# Nanobody mutations against bacterial GDP-mannose pyrophosphatase

A lone tryptophan on a strand marked this site on bacterial GDP-mannose pyrophosphatase, which also took in a glutamate-rich helix and several loops.

Target sequence: MLEPWPRLDSKVRASYEVFRVREDRCRSPRTGQVHSFYVIESNPWVNVIPLTPEGRIVCVEQYRHGIEAVTLEIPGGVVDEADETPRQAARREMQEETGYDSAGLVDLGVVAPNPAILNNRCYTFLAPDARPVGGQHLDGTEEIAVTLVDPAEVPALIRSGRISHALVVAAFYLFDLWQRAR

Starting nanobody: QVQLVESGGGLVQAGGSLRLSCAASGFTSGIVKYAWFRRAPGKEREFVAAIIVRGGATFYTDSVKGRFTISRDHAKNTVSLQMNSLRPEDTAVYYCAARARLPGGGKPGSKTYWGQGTRVTVSA

The predicted pose of the binder on its target:
């Protein structure tokens, strides 16, 4: 059985508005030598699959600065732990990004986005019977586009790379597992 | 510099109306939600109304439903609270709040910004 590495020391190296970088000094259980590891500390993340009564998935497209590309995704964002639970954050992000709402979010599971360097978790939800709310047309949210997707097309979209965000792929797998266990 | 500036407060008789306005300036990232909160003397700050920018959905605390209307003027980047049929219990300092996305990070975060407040006094 692999042994955990003792963390001897930890220091914040940089702090930004949405995450911090932590340097940990850890001892190898195999060699006894001390090495530095860098960890990005971030709040929990959420994503949510909004499923309309007609059986379509409410997806979003947005520009992602990290890969400098527009990606097809599901709604999601960062949990403000002081003010909300992951479930509340998922509903809020769905409303804010798509204008859809659902009363009964279903917990689909939790994943580690990148356990090599990130210390957070991503909580995934299903939002059944998602419907548009509000009566006014949006006038200035060109940064996020809403697209309805047939669930039957999702495997092909993943296979082709049209859906390439790892947490979105994981969310759809958790959704499939949930459906099979019903 | 991010600012939220409220206006329109004052003294009004019970049964009267006031329109509060909040001008948002200095936001480099998109605002996703506006809200009004209020703090009556000796009480905690409480939610009054909110409007979500995408789709325009509105929410109200029960005590103001049917009397207060939140609206947004997208051209002027302002949010308003029309307060009708005012009651003495509506006396409070009213605060404008805006939730806006933060730049950077793997998933964008958001932050709530607050105005300084405008006083509303409803006399019997």
């Amino acid at each position: 059985m692999l042994e955990p590495w003792p963390r001897l020391d930890s220091k914040v190296r940089a702090s930004y508005e949405v995450f911090r970088v932590r340097e940990d000094r850890c001892r190898s259980p195999r060699t006894g030598q001390v090495h530095s590891f860098y960890v990005i500390e971030s709040n929990p993340w959420v994503n949510v699959i909004p499923l309309t009564p007609e059986g379509r998935i409410v997806c979003v497209e947005q520009y992602r600065h990290g890969i400098e590309a527009v990606t097809l995704e599901i709604p999601g964002g960062v949990v403000d732990e002081a003010d909300e639970t992951p479930r509340q954050a998922a509903r809020r992000e769905m409303q804010e990004e798509t204008g859809y709402d659902s009363a009964g979010l279903v917990d689909l599971g939790v994943v580690a986005p990148n356990p090599a360097i990130l210390n957070n978790r991503c909580y995934t939800f299903l939002a059944p019977d998602a419907r548009p709310v509000g009566g006014q047309h949006l006038d200035g949210t060109e940064e996020i586009a809403v697209t309805l997707v047939d669930p039957a097309e999702v495997p092909a979209l993943i296979r082709s790379g049209r859906i390439s965000h790892a947490l979105v792929v994981a969310a759809f797998y958790l959704f499939d597992l949930w459906q099979r266990a019903r | 510099q991010v600012q939220l500036v409220e206006s329109g407060g004052g003294l009004v008789q019970a049964g009267g109306s006031l329109r509060l306005s909040c001008a948002a300036s200095g936001f480099t990232s998109g605002i996703v939600k506006y809200a009004w909160f209020r703090r009556a003397p000796g009480k905690e700050r409480e939610f009054v109304a909110a409007i979500i920018v995408r789709g325009g959905a509105t929410f109200y605390t029960d005590s103001v439903k049917g009397r207060f209307t939140i609206s947004r003027d997208h051209a002027k980047n302002t949010v308003s609270l029309q307060m009708n049929s005012l009651r003495p219990e509506d006396t409070a300092v009213y605060y404008c709040a805006a939730r806006a996305r933060l730049p950077g990070g793997g998933k964008p975060g958001s932050k709530t910004y607050w105005g300084q407040g405008t006083r509303v006094t409803v006399s019997a």

Nothing was measured in a lab: the structures and the effect of each mutation were computed predictions. Residues are numbered sequentially along each chain, without an antibody numbering scheme.

At the start, binder V32 (CDR1) and I52 (CDR2) rested on the target helix at E96 and Q95, respectively. Binder R54 hydrogen-bonded to the target backbone at E97, T141 and I144, and K107 (CDR3) lay against the tryptophan, target W45. Each round mutated the working design, meaning the best design up to that point.

Round 1. P108->N and G109->F, both in CDR3, were together predicted to be advantageous. The proline and glycine had only grazed the target. N108 lay against target G77 and formed a backbone-to-backbone hydrogen bond with V78, while F109 covered target V18 and V78. Binder K107 also gained a salt bridge to target E73. Either the backbone NH that proline lacks or the new hydrophobic contact could have helped. Both mutations were kept.

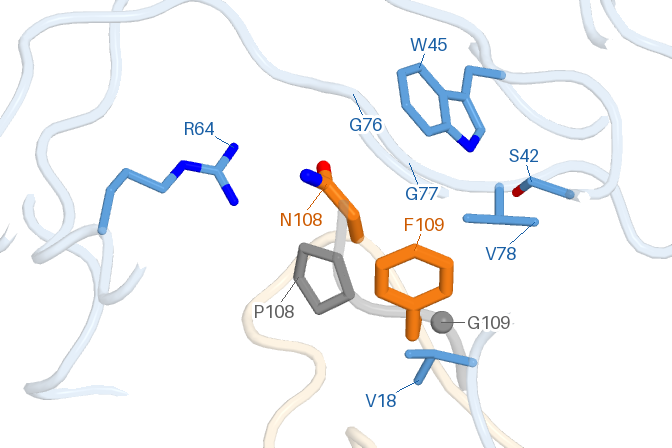
P108->N and G109->F near target V18, W45, G77 and V78, with old side chains gray, new ones orange and target residues blue. The close-ups each come from a single predicted structure, whose polar contacts are dashed; a bond that most other predictions lack is treated as absent in the text.

Round 2. R101->L in CDR3 was predicted to be severely damaging. The arginine had made salt bridges with E93 and E97 on the target helix, and the leucine variant could not be placed with confidence. A nonpolar side chain probably left these acids without a partner. R101 stayed.

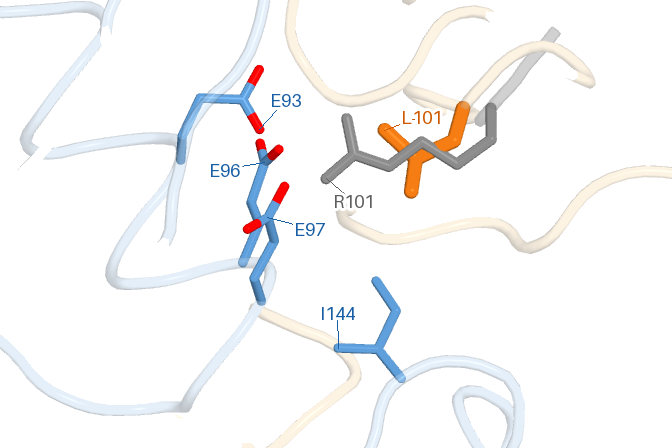
R101->L laid onto the earlier design's pose, beside target E93, E96, E97 and I144.

Round 3. Combining G55->D in CDR2 with R99->H in CDR3 was predicted to be very damaging. G55 had shared a backbone hydrogen bond with target G135, and R99 had paired with target E96 despite the nearby positive charge of target R92. No reliable pose emerged. Both mutations made the binder more negative against an acidic site, a plausible cause, though their effects could not be separated. Neither was kept.

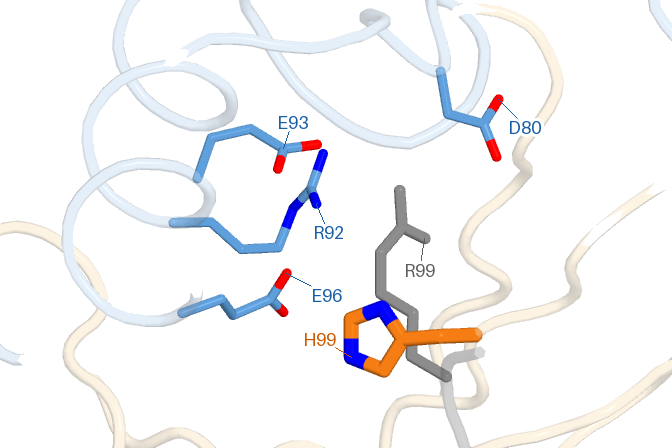
R99->H with target D80, R92, E93 and E96.

Round 4. F59->Y in CDR2 and K107->G in CDR3 were predicted to be advantageous as a pair. F59 had scarcely reached target Q95, whereas Y59 hydrogen-bonded to Q95 and D101. Glycine gave up the lysine's salt bridges to target E73 and E97, but also removed a positive charge from beside target R64. Elsewhere, binder R99 gained a salt bridge to target E81, and N108 lost its backbone bond to target V78. The new polar bonds, reduced repulsion or both may have outweighed the losses, and the pair entered the working design.

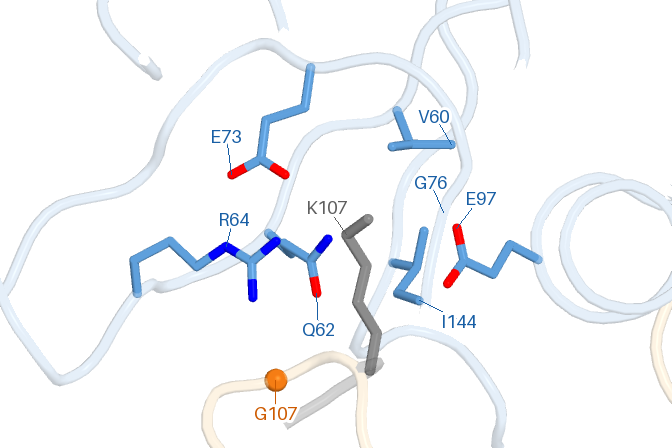
K107->G with target Q62, R64, E73, E97 and I144.

Round 5. The CDR3 mutations R101->V and K111->Y were predicted to be strongly damaging. They removed salt bridges to target E97 and E17, respectively, and left no dependable model of the complex. Given round 2, losing R101 may have been enough, so the role of K111 remained unclear. Both were dropped.

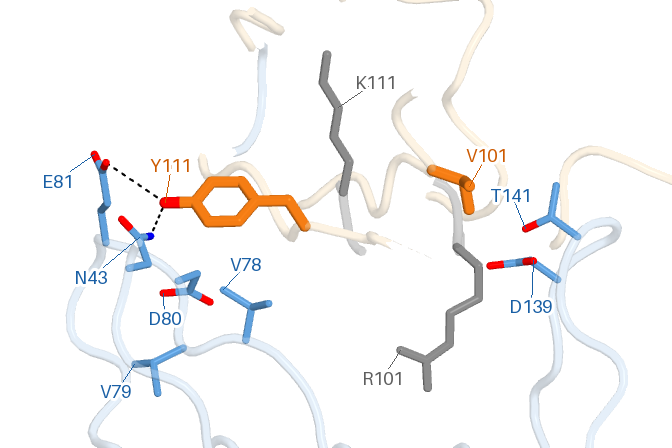
R101->V and K111->Y with target V78, D80, E81, D139 and T141.

Round 6. In CDR1, V32->Y was predicted to be highly damaging. The valine had sat against target E96, and the variant had no trustworthy pose. The much larger ring probably did not fit so close to the helix. The working design retained V32.

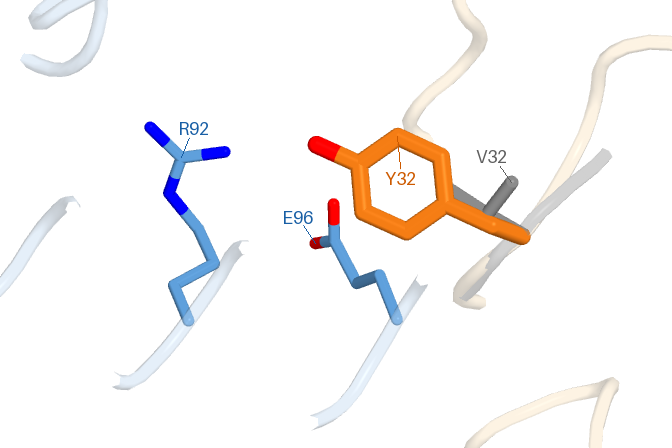
V32->Y overlaid on the earlier design's pose, with target R92 and E96.

Round 7. K33->S, at the next CDR1 position, was predicted to be advantageous. The lysine had formed salt bridges with target E81 and E96, while serine tucked against E96 and hydrogen-bonded to it. Binder Y59 gained packing against target Q95, and R54 lost its contact with target V146. A short polar side chain may have fitted beside the helix better than a long charged one. S33 was carried forward.

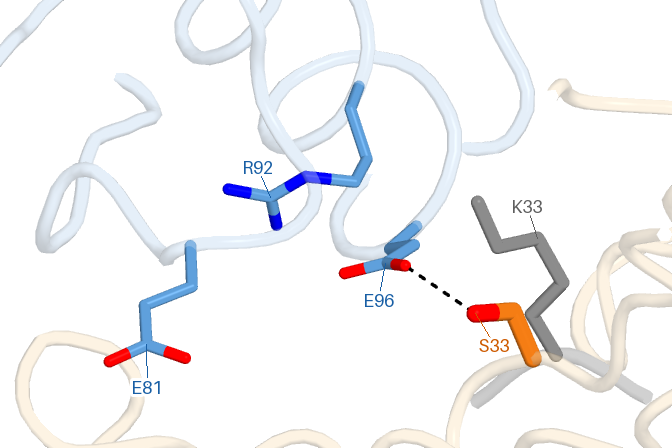
K33->S with target E81, R92 and E96.

Round 8. G104->N with K111->N, both in CDR3, was predicted to be severely damaging. G104 had made no consistent target contact, K111 had paired with target E17, and the variant's placement was uncertain. The cause could have been the lost salt bridge or a loop shape that needed glycine. Neither mutation was adopted.

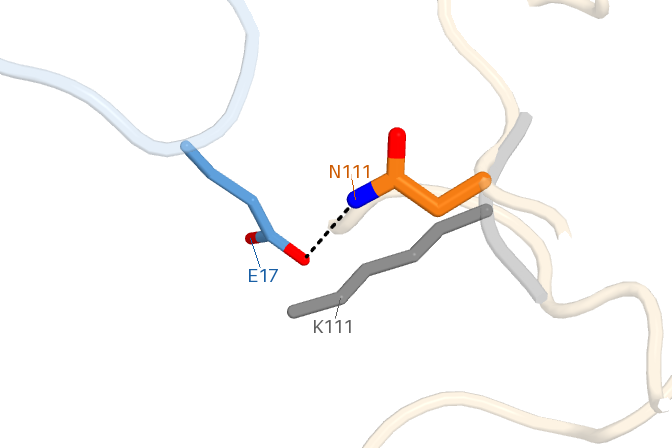
K111->N with target E17.

Round 9. Together, Y59->F in CDR2 and G107->P in CDR3 were predicted to be damaging. F59 touched target Q95, G99, D101 and V133 but lacked the tyrosine's hydrogen bonds, and P107 met target I144. The binder shifted: its N108 gained a hydrogen bond to target Q62, while its R54 lost those to the backbone of target E97 and I144. The missing hydroxyl or the stiffer loop could have been responsible, and the pair was discarded.

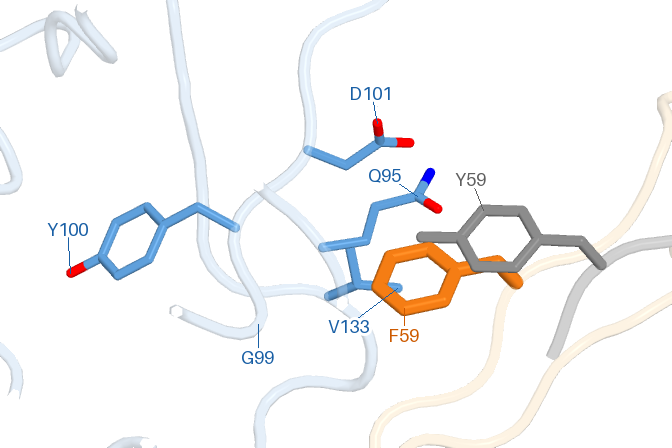
Y59->F with target Q95, G99, D101 and V133.

Round 10. R99->E, a charge reversal in CDR3, was predicted to be very damaging. By then the arginine formed salt bridges with target D80, E93 and E96 and leaned on R92. The variant yielded no credible pose, probably because repulsion from those acids exceeded any attraction to target R92. R99 was retained.

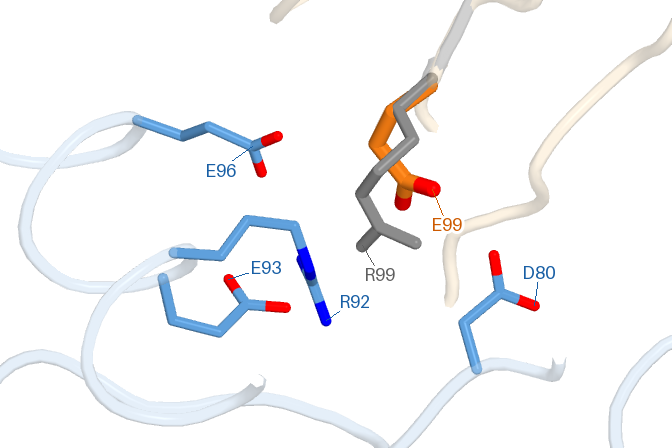
R99->E laid onto the earlier design's pose, among target D80, R92, E93 and E96.

Round 11. G55->L in CDR2 was predicted to be tolerated, with essentially no change. Leucine preserved the backbone hydrogen bond to target G135 and added contacts with G99, V133 and L138. There appeared to be room for a side chain, but the extra nonpolar contact brought no evident benefit. The mutation was not kept.

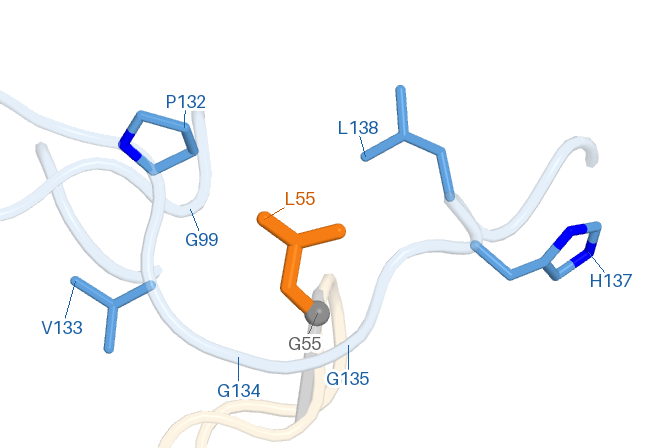
G55->L with target G99, V133, G135 and L138.

Round 12. At the same position, G55->S was predicted to be advantageous. Serine made the same backbone bond to target G135, and the only new contact lay elsewhere, between binder T112 and target A82. The local contacts did not explain the gain. S55 joined the working design.

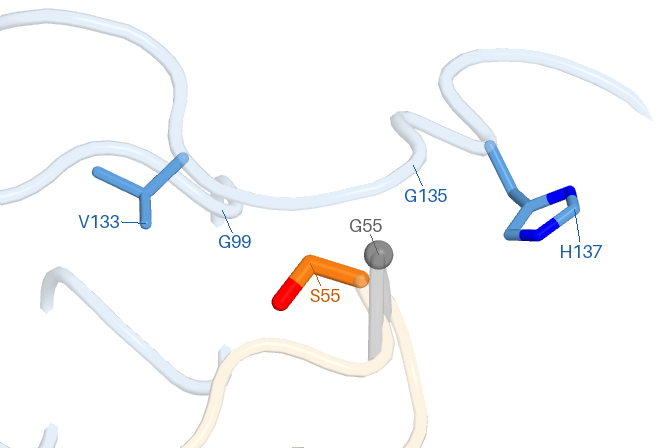
G55->S with target G99, V133, G135 and H137.

Round 13. For N108->Y in CDR3, the predicted effect was neutral. The asparagine's hydrogen bond to target R64 gave way to ring packing against W45, R64, G76 and G77. The binder backbone gained hydrogen bonds from G105 to target R64 and from G107 to target V78. Meanwhile, binder F109 traded target V78 for F19, and T112 lost touch with target A82. Gains and losses seemed to cancel, and N108 stayed.

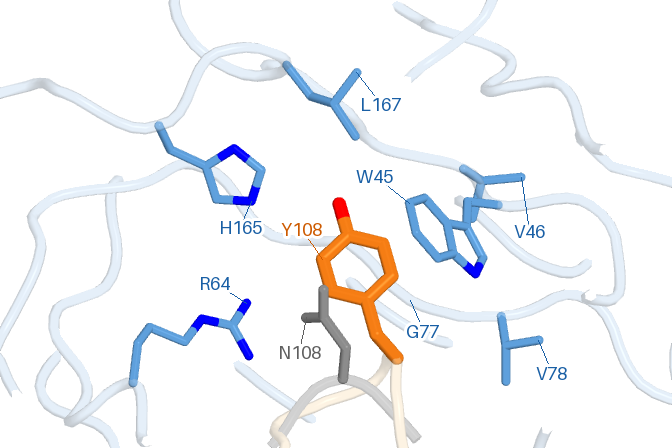
N108->Y with target W45, R64, G77 and V78.

Round 14. F109->Y in CDR3 was predicted to be tolerated, leaving the design about level. Both rings lay on target V18 and V78, suggesting that the ring supplied the contact and the hydroxyl added little. The working design kept F109.

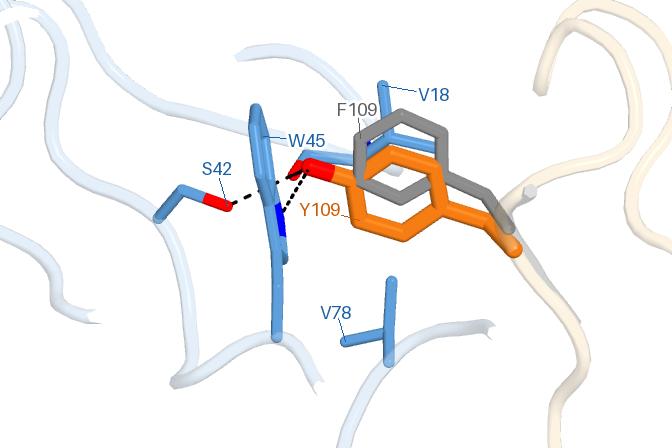
F109->Y with target V18, S42, W45 and V78.

Round 15. Pairing Y59->F in CDR2 with F109->Y in CDR3 was predicted to be damaging. Position 109 kept its contacts with target V18 and V78. F59 rested on target Q95 and D101, as Y59 had, and also reached V133. Since F109->Y alone was neutral, Y59->F was the likelier cause. However, Y59 showed no hydrogen bonds in this working design, so the contacts left the reason unclear. Both mutations were set aside.

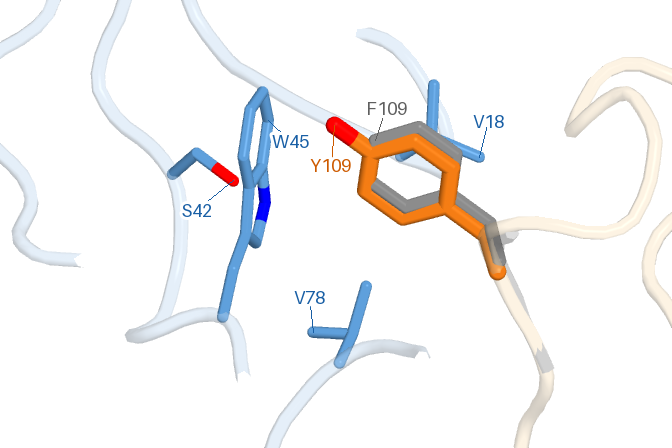
F109->Y beside target V18, S42, W45 and V78.

Round 16. R99->A in CDR3 was predicted to be strongly damaging. Alanine could not replace the salt bridges to target D80, E93 and E96, and the complex could not be modelled reliably. Alongside round 10, this suggested that the arginine itself mattered, beyond simply avoiding a negative charge. The mutation was dropped.

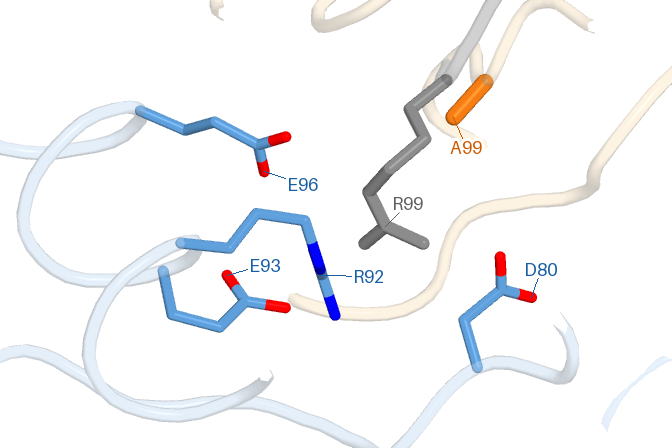
R99->A overlaid on the earlier design's pose, with target D80, R92, E93 and E96.

The best design overall came from round 12 and carried K33->S, G55->S, F59->Y, K107->G, P108->N and G109->F. It was predicted to be far better than the start, and its interface was modelled with confidence.

Final nanobody: QVQLVESGGGLVQAGGSLRLSCAASGFTSGIVSYAWFRRAPGKEREFVAAIIVRSGATYYTDSVKGRFTISRDHAKNTVSLQMNSLRPEDTAVYYCAARARLPGGGGNFSKTYWGQGTRVTVSA

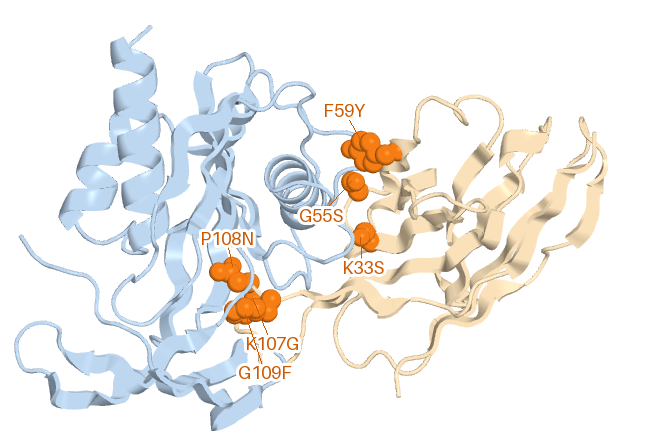
The whole final complex, with the target pale blue, the binder pale orange and side chains that differ from the start as orange spheres.

Against this target, the predictions most clearly favored arginine at binder positions 99 and 101. R99 bridged target D80, E93 and E96 in the final model, while R101's salt bridges to the helix appeared only in earlier ones. Beside target E96, they favored compact residues: valine at 32 and serine at 33. In CDR2, they preferred serine at 55 and tyrosine at 59, the latter against target Q95 and D101. Binder R54 held the target backbone and E142 but was never mutated. In CDR3, either phenylalanine or tyrosine at 109 suited target V18 and V78, and either asparagine or tyrosine at 108 suited target R64. Glycine at 107 was favored only as part of a pair.

The predictions argued against replacing either CDR3 arginine, putting a bulky ring at 32 and, probably, removing the hydroxyl at 59. Aspartate at 55, proline at 107 and replacements of G104 or K111 remained suspect, having appeared only in damaging pairs.